# Substitutions in a minibinder against a Bacteroides pyogenes efflux protein

The target is an outer membrane efflux protein from Bacteroides pyogenes, possibly a single domain of it.

Target sequence: MKAAKAQALDIDLQKENATLQAEAELMRLYREAETLYRSMQEYQNTFESGRNLNLLKQAVTGGQINMIEYFVEVSVIYQSRQNLLQLENQYQKAMARIYKGRL

Starting minibinder: PDEEEVIRYLDRLKSNAESSGDPGSDEIIEVIKEIKKAMKSPDKKKKFKKIYKKLIKLLDKYIKNPSAFLALIALKQIVRWLIAAAS

The predicted pose of the binder on its target:
Amino acid sequence: MKAAKAQALDIDLQKENATLQAEAELMRLYREAETLYRSMQEYQNTFESGRNLNLLKQAVTGGQINMIEYFVEVSVIYQSRQNLLQLENQYQKAMARIYKGRL
Amino acid sequence: PDEEEVIRYLDRLKSNAESSGDPGSDEIIEVIKEIKKAMKSPDKKKKFKKIYKKLIKLLDKYIKNPSAFLALIALKQIVRWLIAAAS
């Protein structure tokens, strides 16, 4: 009776520790996903706030910016879009881990 | 690419970093100062290549901070052109 009760208590403590570890891991994944999502939103806001190829072409054609500024800003848009795609991929991976952990 | 136009653009990027106070602004300002100093150096190509490597590290550091990342990309492109012009 005492040995079986002690074994049952040990099993319960192991389950509680495993649950706490799983919850901590899920919390880390949610924080990672939130950071990624905010970064993605900030990049999207930058593109919507007027850093687009059509406005840059109009500005250089109209003389508001010079050719150096135009080519640099085009490069900025292109490379920032590549970074956004990488962040989107990281976000999808984080969400997949979250769903796997909940199933 | 006219040196005066490059300096004006660098000054505009510096002014933006000074007014924003965003993460990475101090390092952006430092890099701009290094670029301007290198433009006056007899070893400019070697110094631009060193600055380029520093910019790659800073881009990785600020990949999740769009304000800093976009400014660092602009600086990287300018330095790439300055390396080519020094050839």

All structures and outcomes here are computed, not measured, so real binding may differ.

## Trial 1

If the binder carried I78Y, would its predicted binding get stronger? No, it would weaken. I78, in helix 4, only grazes target V72, and with tyrosine the model finds no reliable docking. The larger ring may be hard to accommodate. The starting design remains the parent, the best so far and the basis for the next trial.

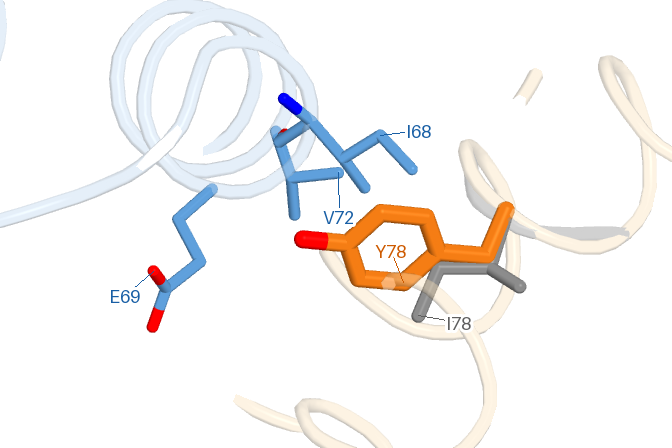
I78Y overlaid on the parent's pose near target I68, E69 and V72, with the old side chain gray, the new one orange and target residues blue. Only one of the repeated predictions is pictured each time, with dashes for its possible hydrogen bonds; the discussion ignores those that don't recur across predictions.

## Trial 2

How is predicted binding affected by A74L? Negatively. Binder A74, in helix 4, lightly brushes target V72 and V76. Leucine might seem a natural partner for two valines, yet the variant has no dependable pose, and the contacts do not say why.

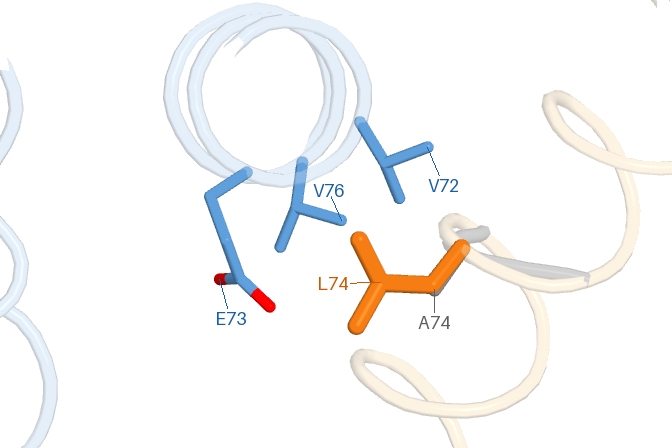
A74L overlaid on the parent's pose, with target V72, E73 and V76.

## Trial 3

What does K76P do to complex formation? It is predicted to disfavor it. Binder K76 hydrogen-bonds to target Q79, and the proline variant cannot be placed with confidence. Proline has no donor for that bond and probably distorts helix 4.

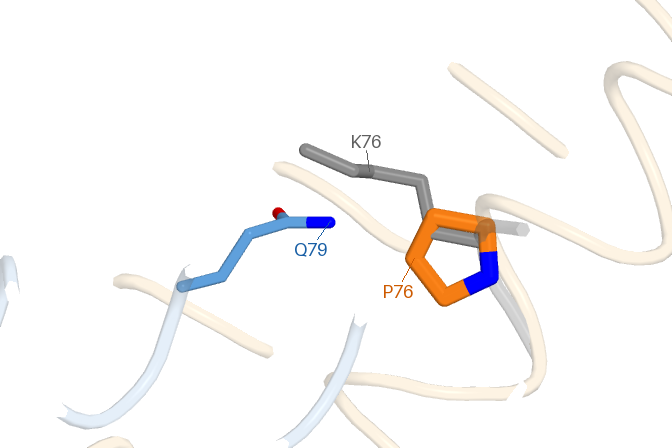
K76P overlaid on the parent's pose, with target Q79.

## Trial 4

Would L70M strengthen predicted binding? Yes, greatly. From helix 4, binder L70 rests against target Y43, T46, R51 and V76. Methionine keeps these neighbors and also reaches F47 and S80, so its longer, flexible, unbranched side chain seems to fill this patch better. The variant becomes the parent.

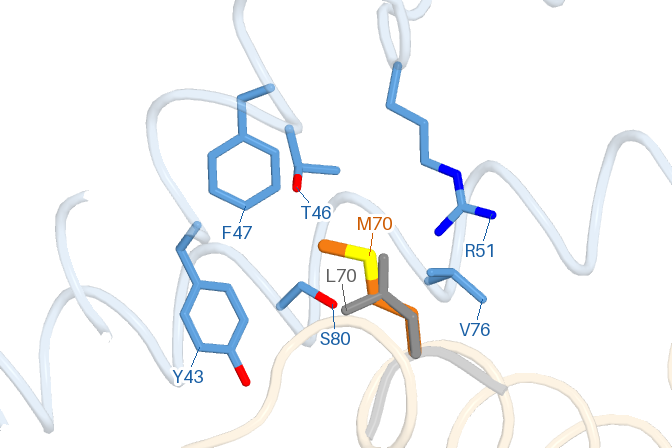
L70M with target Y43, T46, F47, R51, V76 and S80.

## Trial 5

How does modelled binding respond to E5L? Very negatively. Binder E5, in helix 1, lies against target I68, but with leucine no convincing complex emerges. Although that neighbor is hydrophobic, the position may need a polar tip.

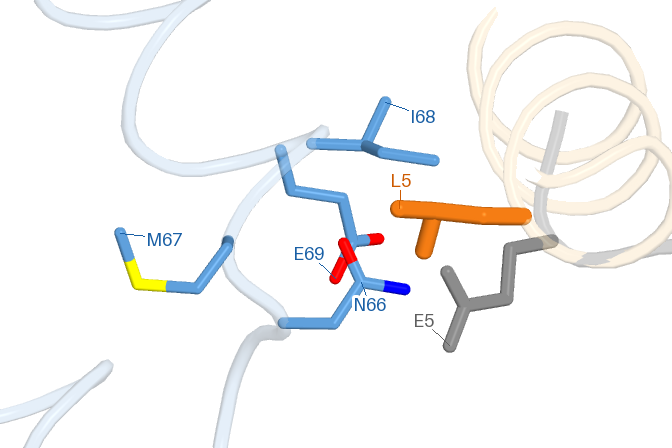
E5L overlaid on the parent's pose, with target N66, M67, I68 and E69.

## Trial 6

What is the expected effect of P66R on complex formation? It is predicted to be strongly disfavored. Binder P66, in helix 4, sits against target E42 and Y43. Arginine keeps both and adds packing and a hydrogen bond to T46, so the contacts do not explain the loss. Proline's rigidity may help shape the start of the helix.

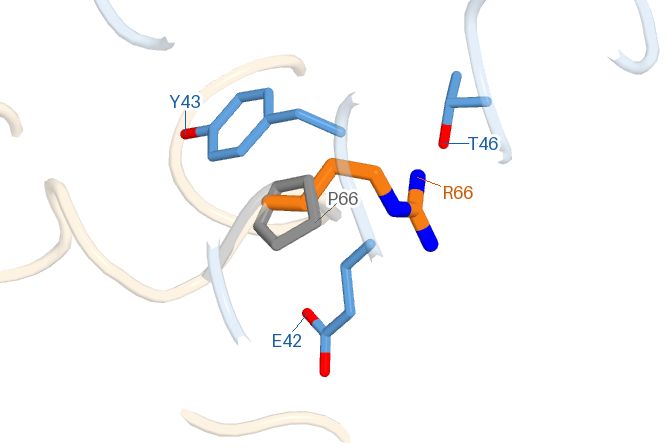
P66R with target E42, Y43 and T46.

## Trial 7

With K64E, would the binder be expected to hold more tightly? No, its hold would weaken sharply. Binder K64, in a loop, hydrogen-bonds through its backbone to target S39. Glutamate could in principle do the same, yet the docking becomes uncertain, which suggests that the side chain or its charge also matters.

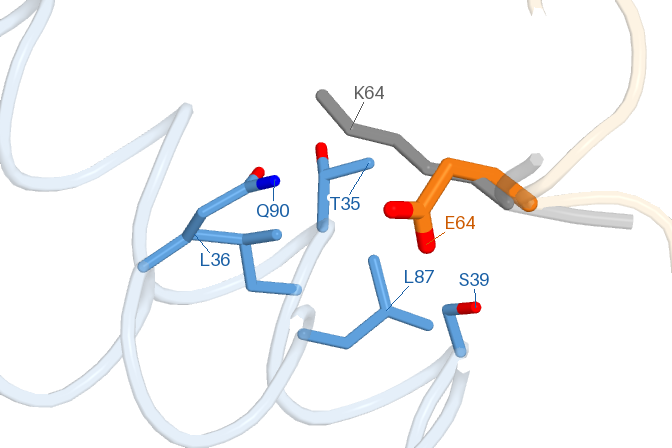
K64E overlaid on the parent's pose, with target L36, S39 and L87.

## Trial 8

How is predicted binding affected by Y9D? Very negatively. Binder Y9, in helix 1, covers target E69 and V72 and hydrogen-bonds to E73. The aspartate variant has no reliable pose, probably because it trades a broad ring for a short negative group beside two glutamates.

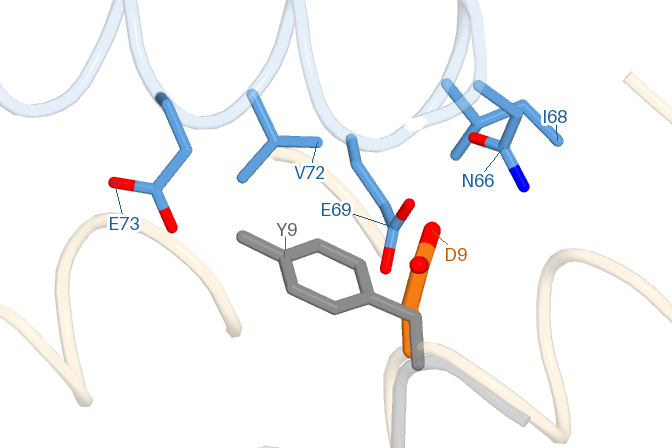
Y9D overlaid on the parent's pose, with target E69, V72 and E73.

## Trial 9

What should P1S do to complex formation? Complex formation is predicted to be favored. At the binder's N-terminus, P1 touches target I68, whereas serine makes no lasting contact. Instead, binder D2 and V6 come to lie against I68, and binder Q77 gains a hydrogen bond to target Q79. A more flexible terminus may let helix 1 settle better. P1S joins L70M in the parent.

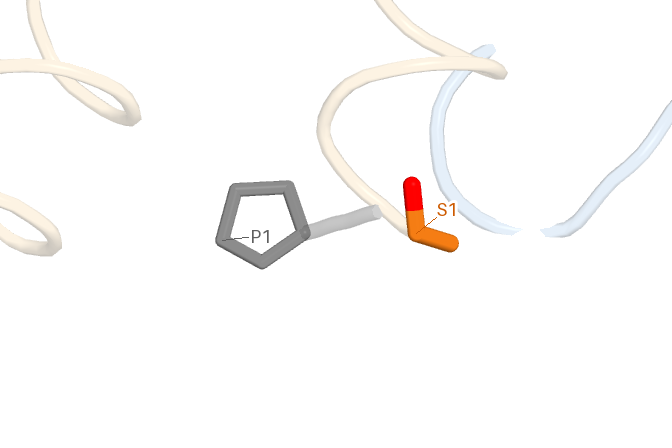
P1S, with the old binder overlaid on the new pose and no target residue near enough to draw.

## Trial 10

If the binder carried M70P, would its modelled binding get stronger? No, it would become much weaker. Binder M70 spans target Y43, T46, F47, R51, V76 and S80, and proline leaves the model without a trustworthy pose. It likely both empties this patch and disrupts helix 4.

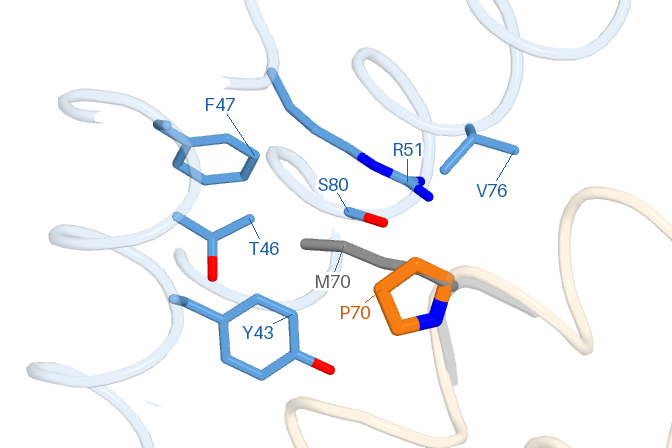
M70P overlaid on the parent's pose, with target Y43, F47 and V76.

## Trial 11

How does I63K affect predicted binding? Positively. Binder I63, in a loop, makes backbone hydrogen bonds to target Y43 and N83 and also leans on N83. Lysine keeps the bonds and loses the packing. No new contact explains the gain, though a charged side chain may suit these polar surroundings. I63K is carried forward in the parent.

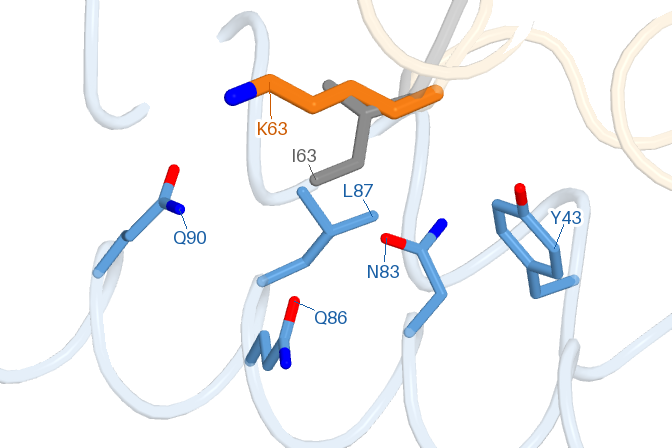
I63K with target Y43, N83, Q86, L87 and Q90.

## Trial 12

What outcome is expected for complex formation with E5Q? It is predicted to be about unchanged. In the current parent, binder E5 lies against target N66, and glutamine keeps that contact while adding a hydrogen bond. Taken with E5L, this suggests that polarity matters here more than charge. The parent keeps E5.

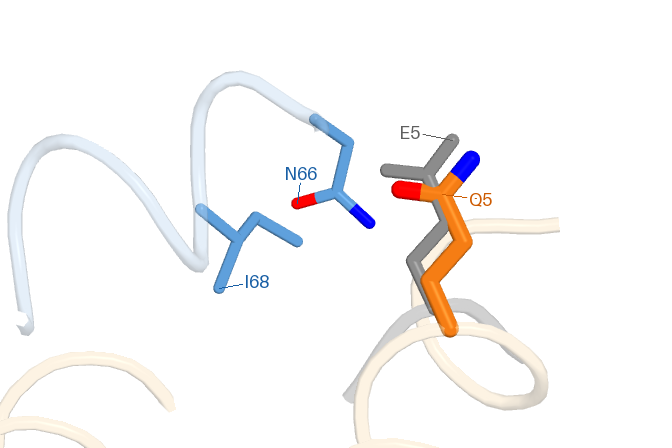
E5Q with target N66 and I68.

## Trial 13

Would A74V make predicted binding stronger? No, far weaker. Alanine's faint contact with target V72 and V76 gives way to an uncertain docking, as with leucine. Both replacements are branched and hydrophobic, a shape that may fit poorly here, and valine is also less suited to helices.

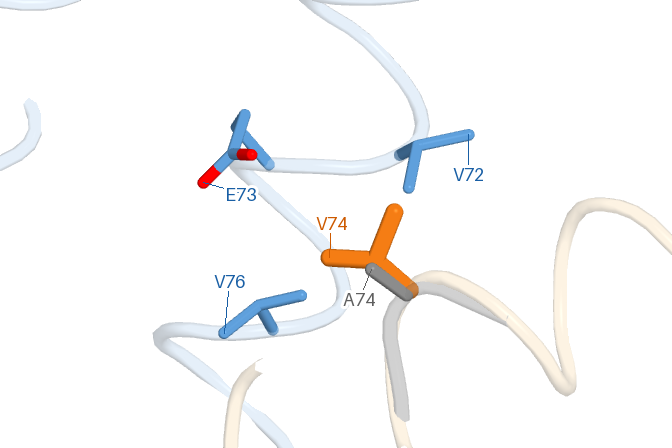
A74V overlaid on the parent's pose, with target V72, E73 and V76.

## Trial 14

How is modelled binding affected by I73Q? It isn't, really. Binder I73, in helix 4, lies across target V76 and Q79, and glutamine touches both too, although binder K76 and Q77 lose their hydrogen bonds to Q79. A neutral polar side chain appears tolerable, but the parent keeps isoleucine.

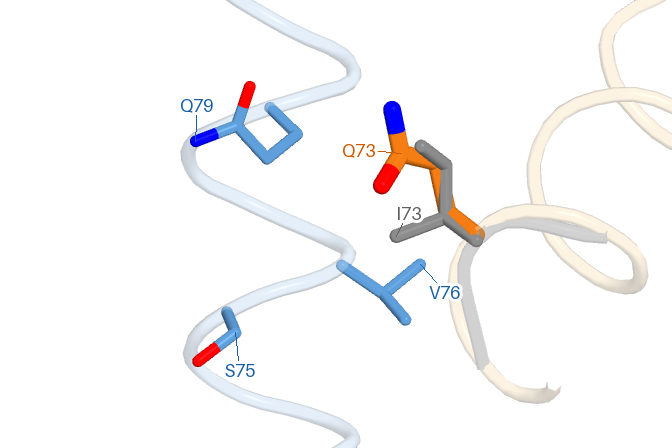
I73Q with target S75, V76 and Q79.

## Trial 15

What does I73K do to complex formation? It is predicted to disfavor it strongly. Where isoleucine and glutamine both fit against target V76 and Q79, lysine yields no dependable pose. Partly burying a positive charge, close to binder K76, is a plausible cost.

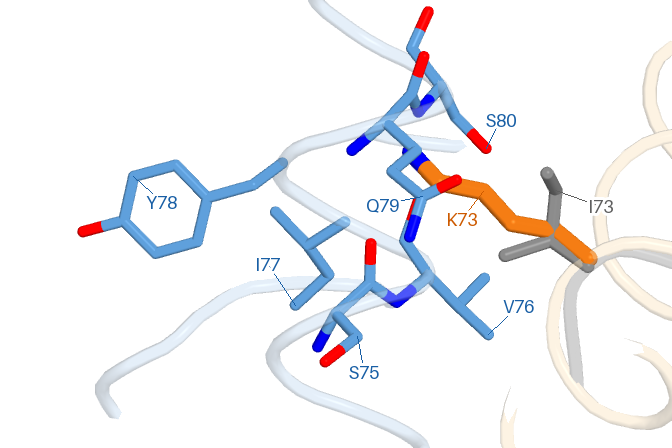
I73K overlaid on the parent's pose, with target S75, V76, Q79 and S80.

## Trial 16

If the binder carried A74R, would its predicted binding get stronger? No, it would stay about the same. Going beyond alanine's light touch, arginine presses against target V72, E73 and V76 and forms a salt bridge with E73. It also approaches the like charge of target R51, while binder E5 loses target N66 and binder M70 loses target F47. These effects may cancel, and size alone evidently does not explain the leucine and valine results. The parent keeps A74.

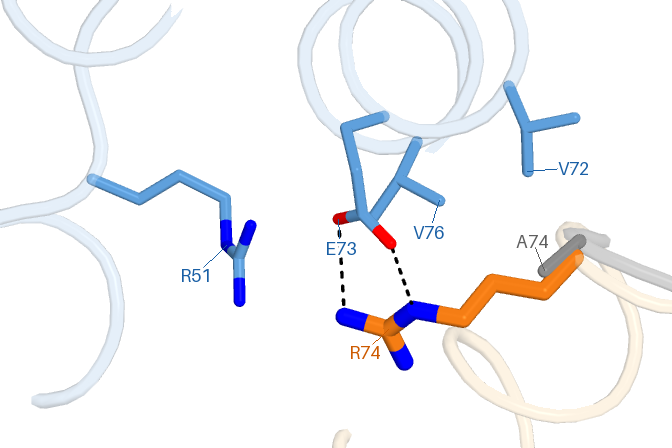
A74R with target R51, V72, E73 and V76.

## Trial 17

How is predicted binding affected by V6R? Very negatively. Binder V6, in helix 1, sits against target I68, while arginine finds no steady partner and the binder shifts. Binder D2, E5 and Q77 lose their packing against target I68, N66 and V72, respectively. A long, charged side chain probably cannot replace this compact hydrophobic contact.

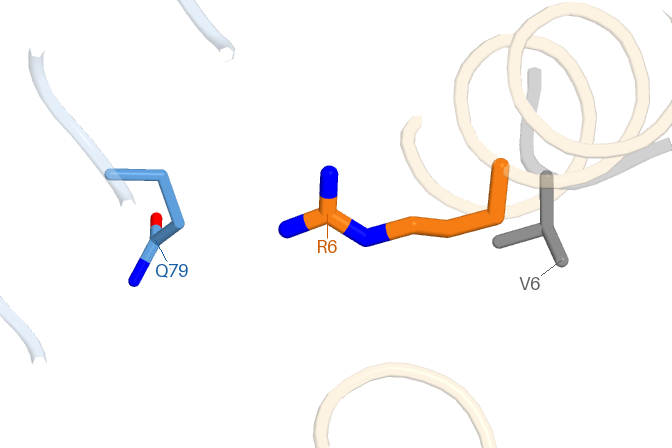
V6R with target Q79, the old binder overlaid on the new pose.

## What this target wants

The best design combines P1S, I63K and L70M. Its modelled interface is confident, and it is predicted to bind far better than the starting design.

Final sequence: SDEEEVIRYLDRLKSNAESSGDPGSDEIIEVIKEIKKAMKSPDKKKKFKKIYKKLIKLLDKYKKNPSAFMALIALKQIVRWLIAAAS

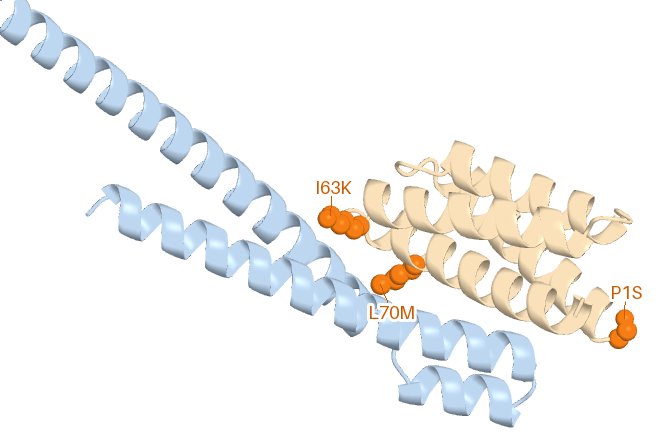
The final complex, with the target pale blue, the binder pale orange and the side chains that differ from the start as orange spheres.

On binder helix 4, the predictions favor a long, flexible hydrophobic side chain at position 70, with methionine reaching target Y43, F47 and V76. They also favor proline at 66, an uncharged residue at 73 and retaining K76 beside target Q79. Alanine suffices at 74, where arginine is tolerated. Binder F69, Q77 and W81 contact the target too, but go untested.

On helix 1, the predictions favor a polar residue at 5, compact valine at 6 against target I68, and tyrosine at 9 against target E69, V72 and E73. Binder R12, also untested, forms a salt bridge with target E69. Serine is preferred to proline at the N-terminus, and lysine at loop positions 63 and 64, whose backbones hydrogen-bond to target Y43, N83 and S39.

The predictions argue against proline at binder positions 70 and 76, leucine at 5, leucine or valine at 74, tyrosine at 78, acids at 9 and 64, and the positive residues tried at 6, 66 and 73. Extra contacts alone do not ensure better predicted binding, as P66R, E5Q and A74R show.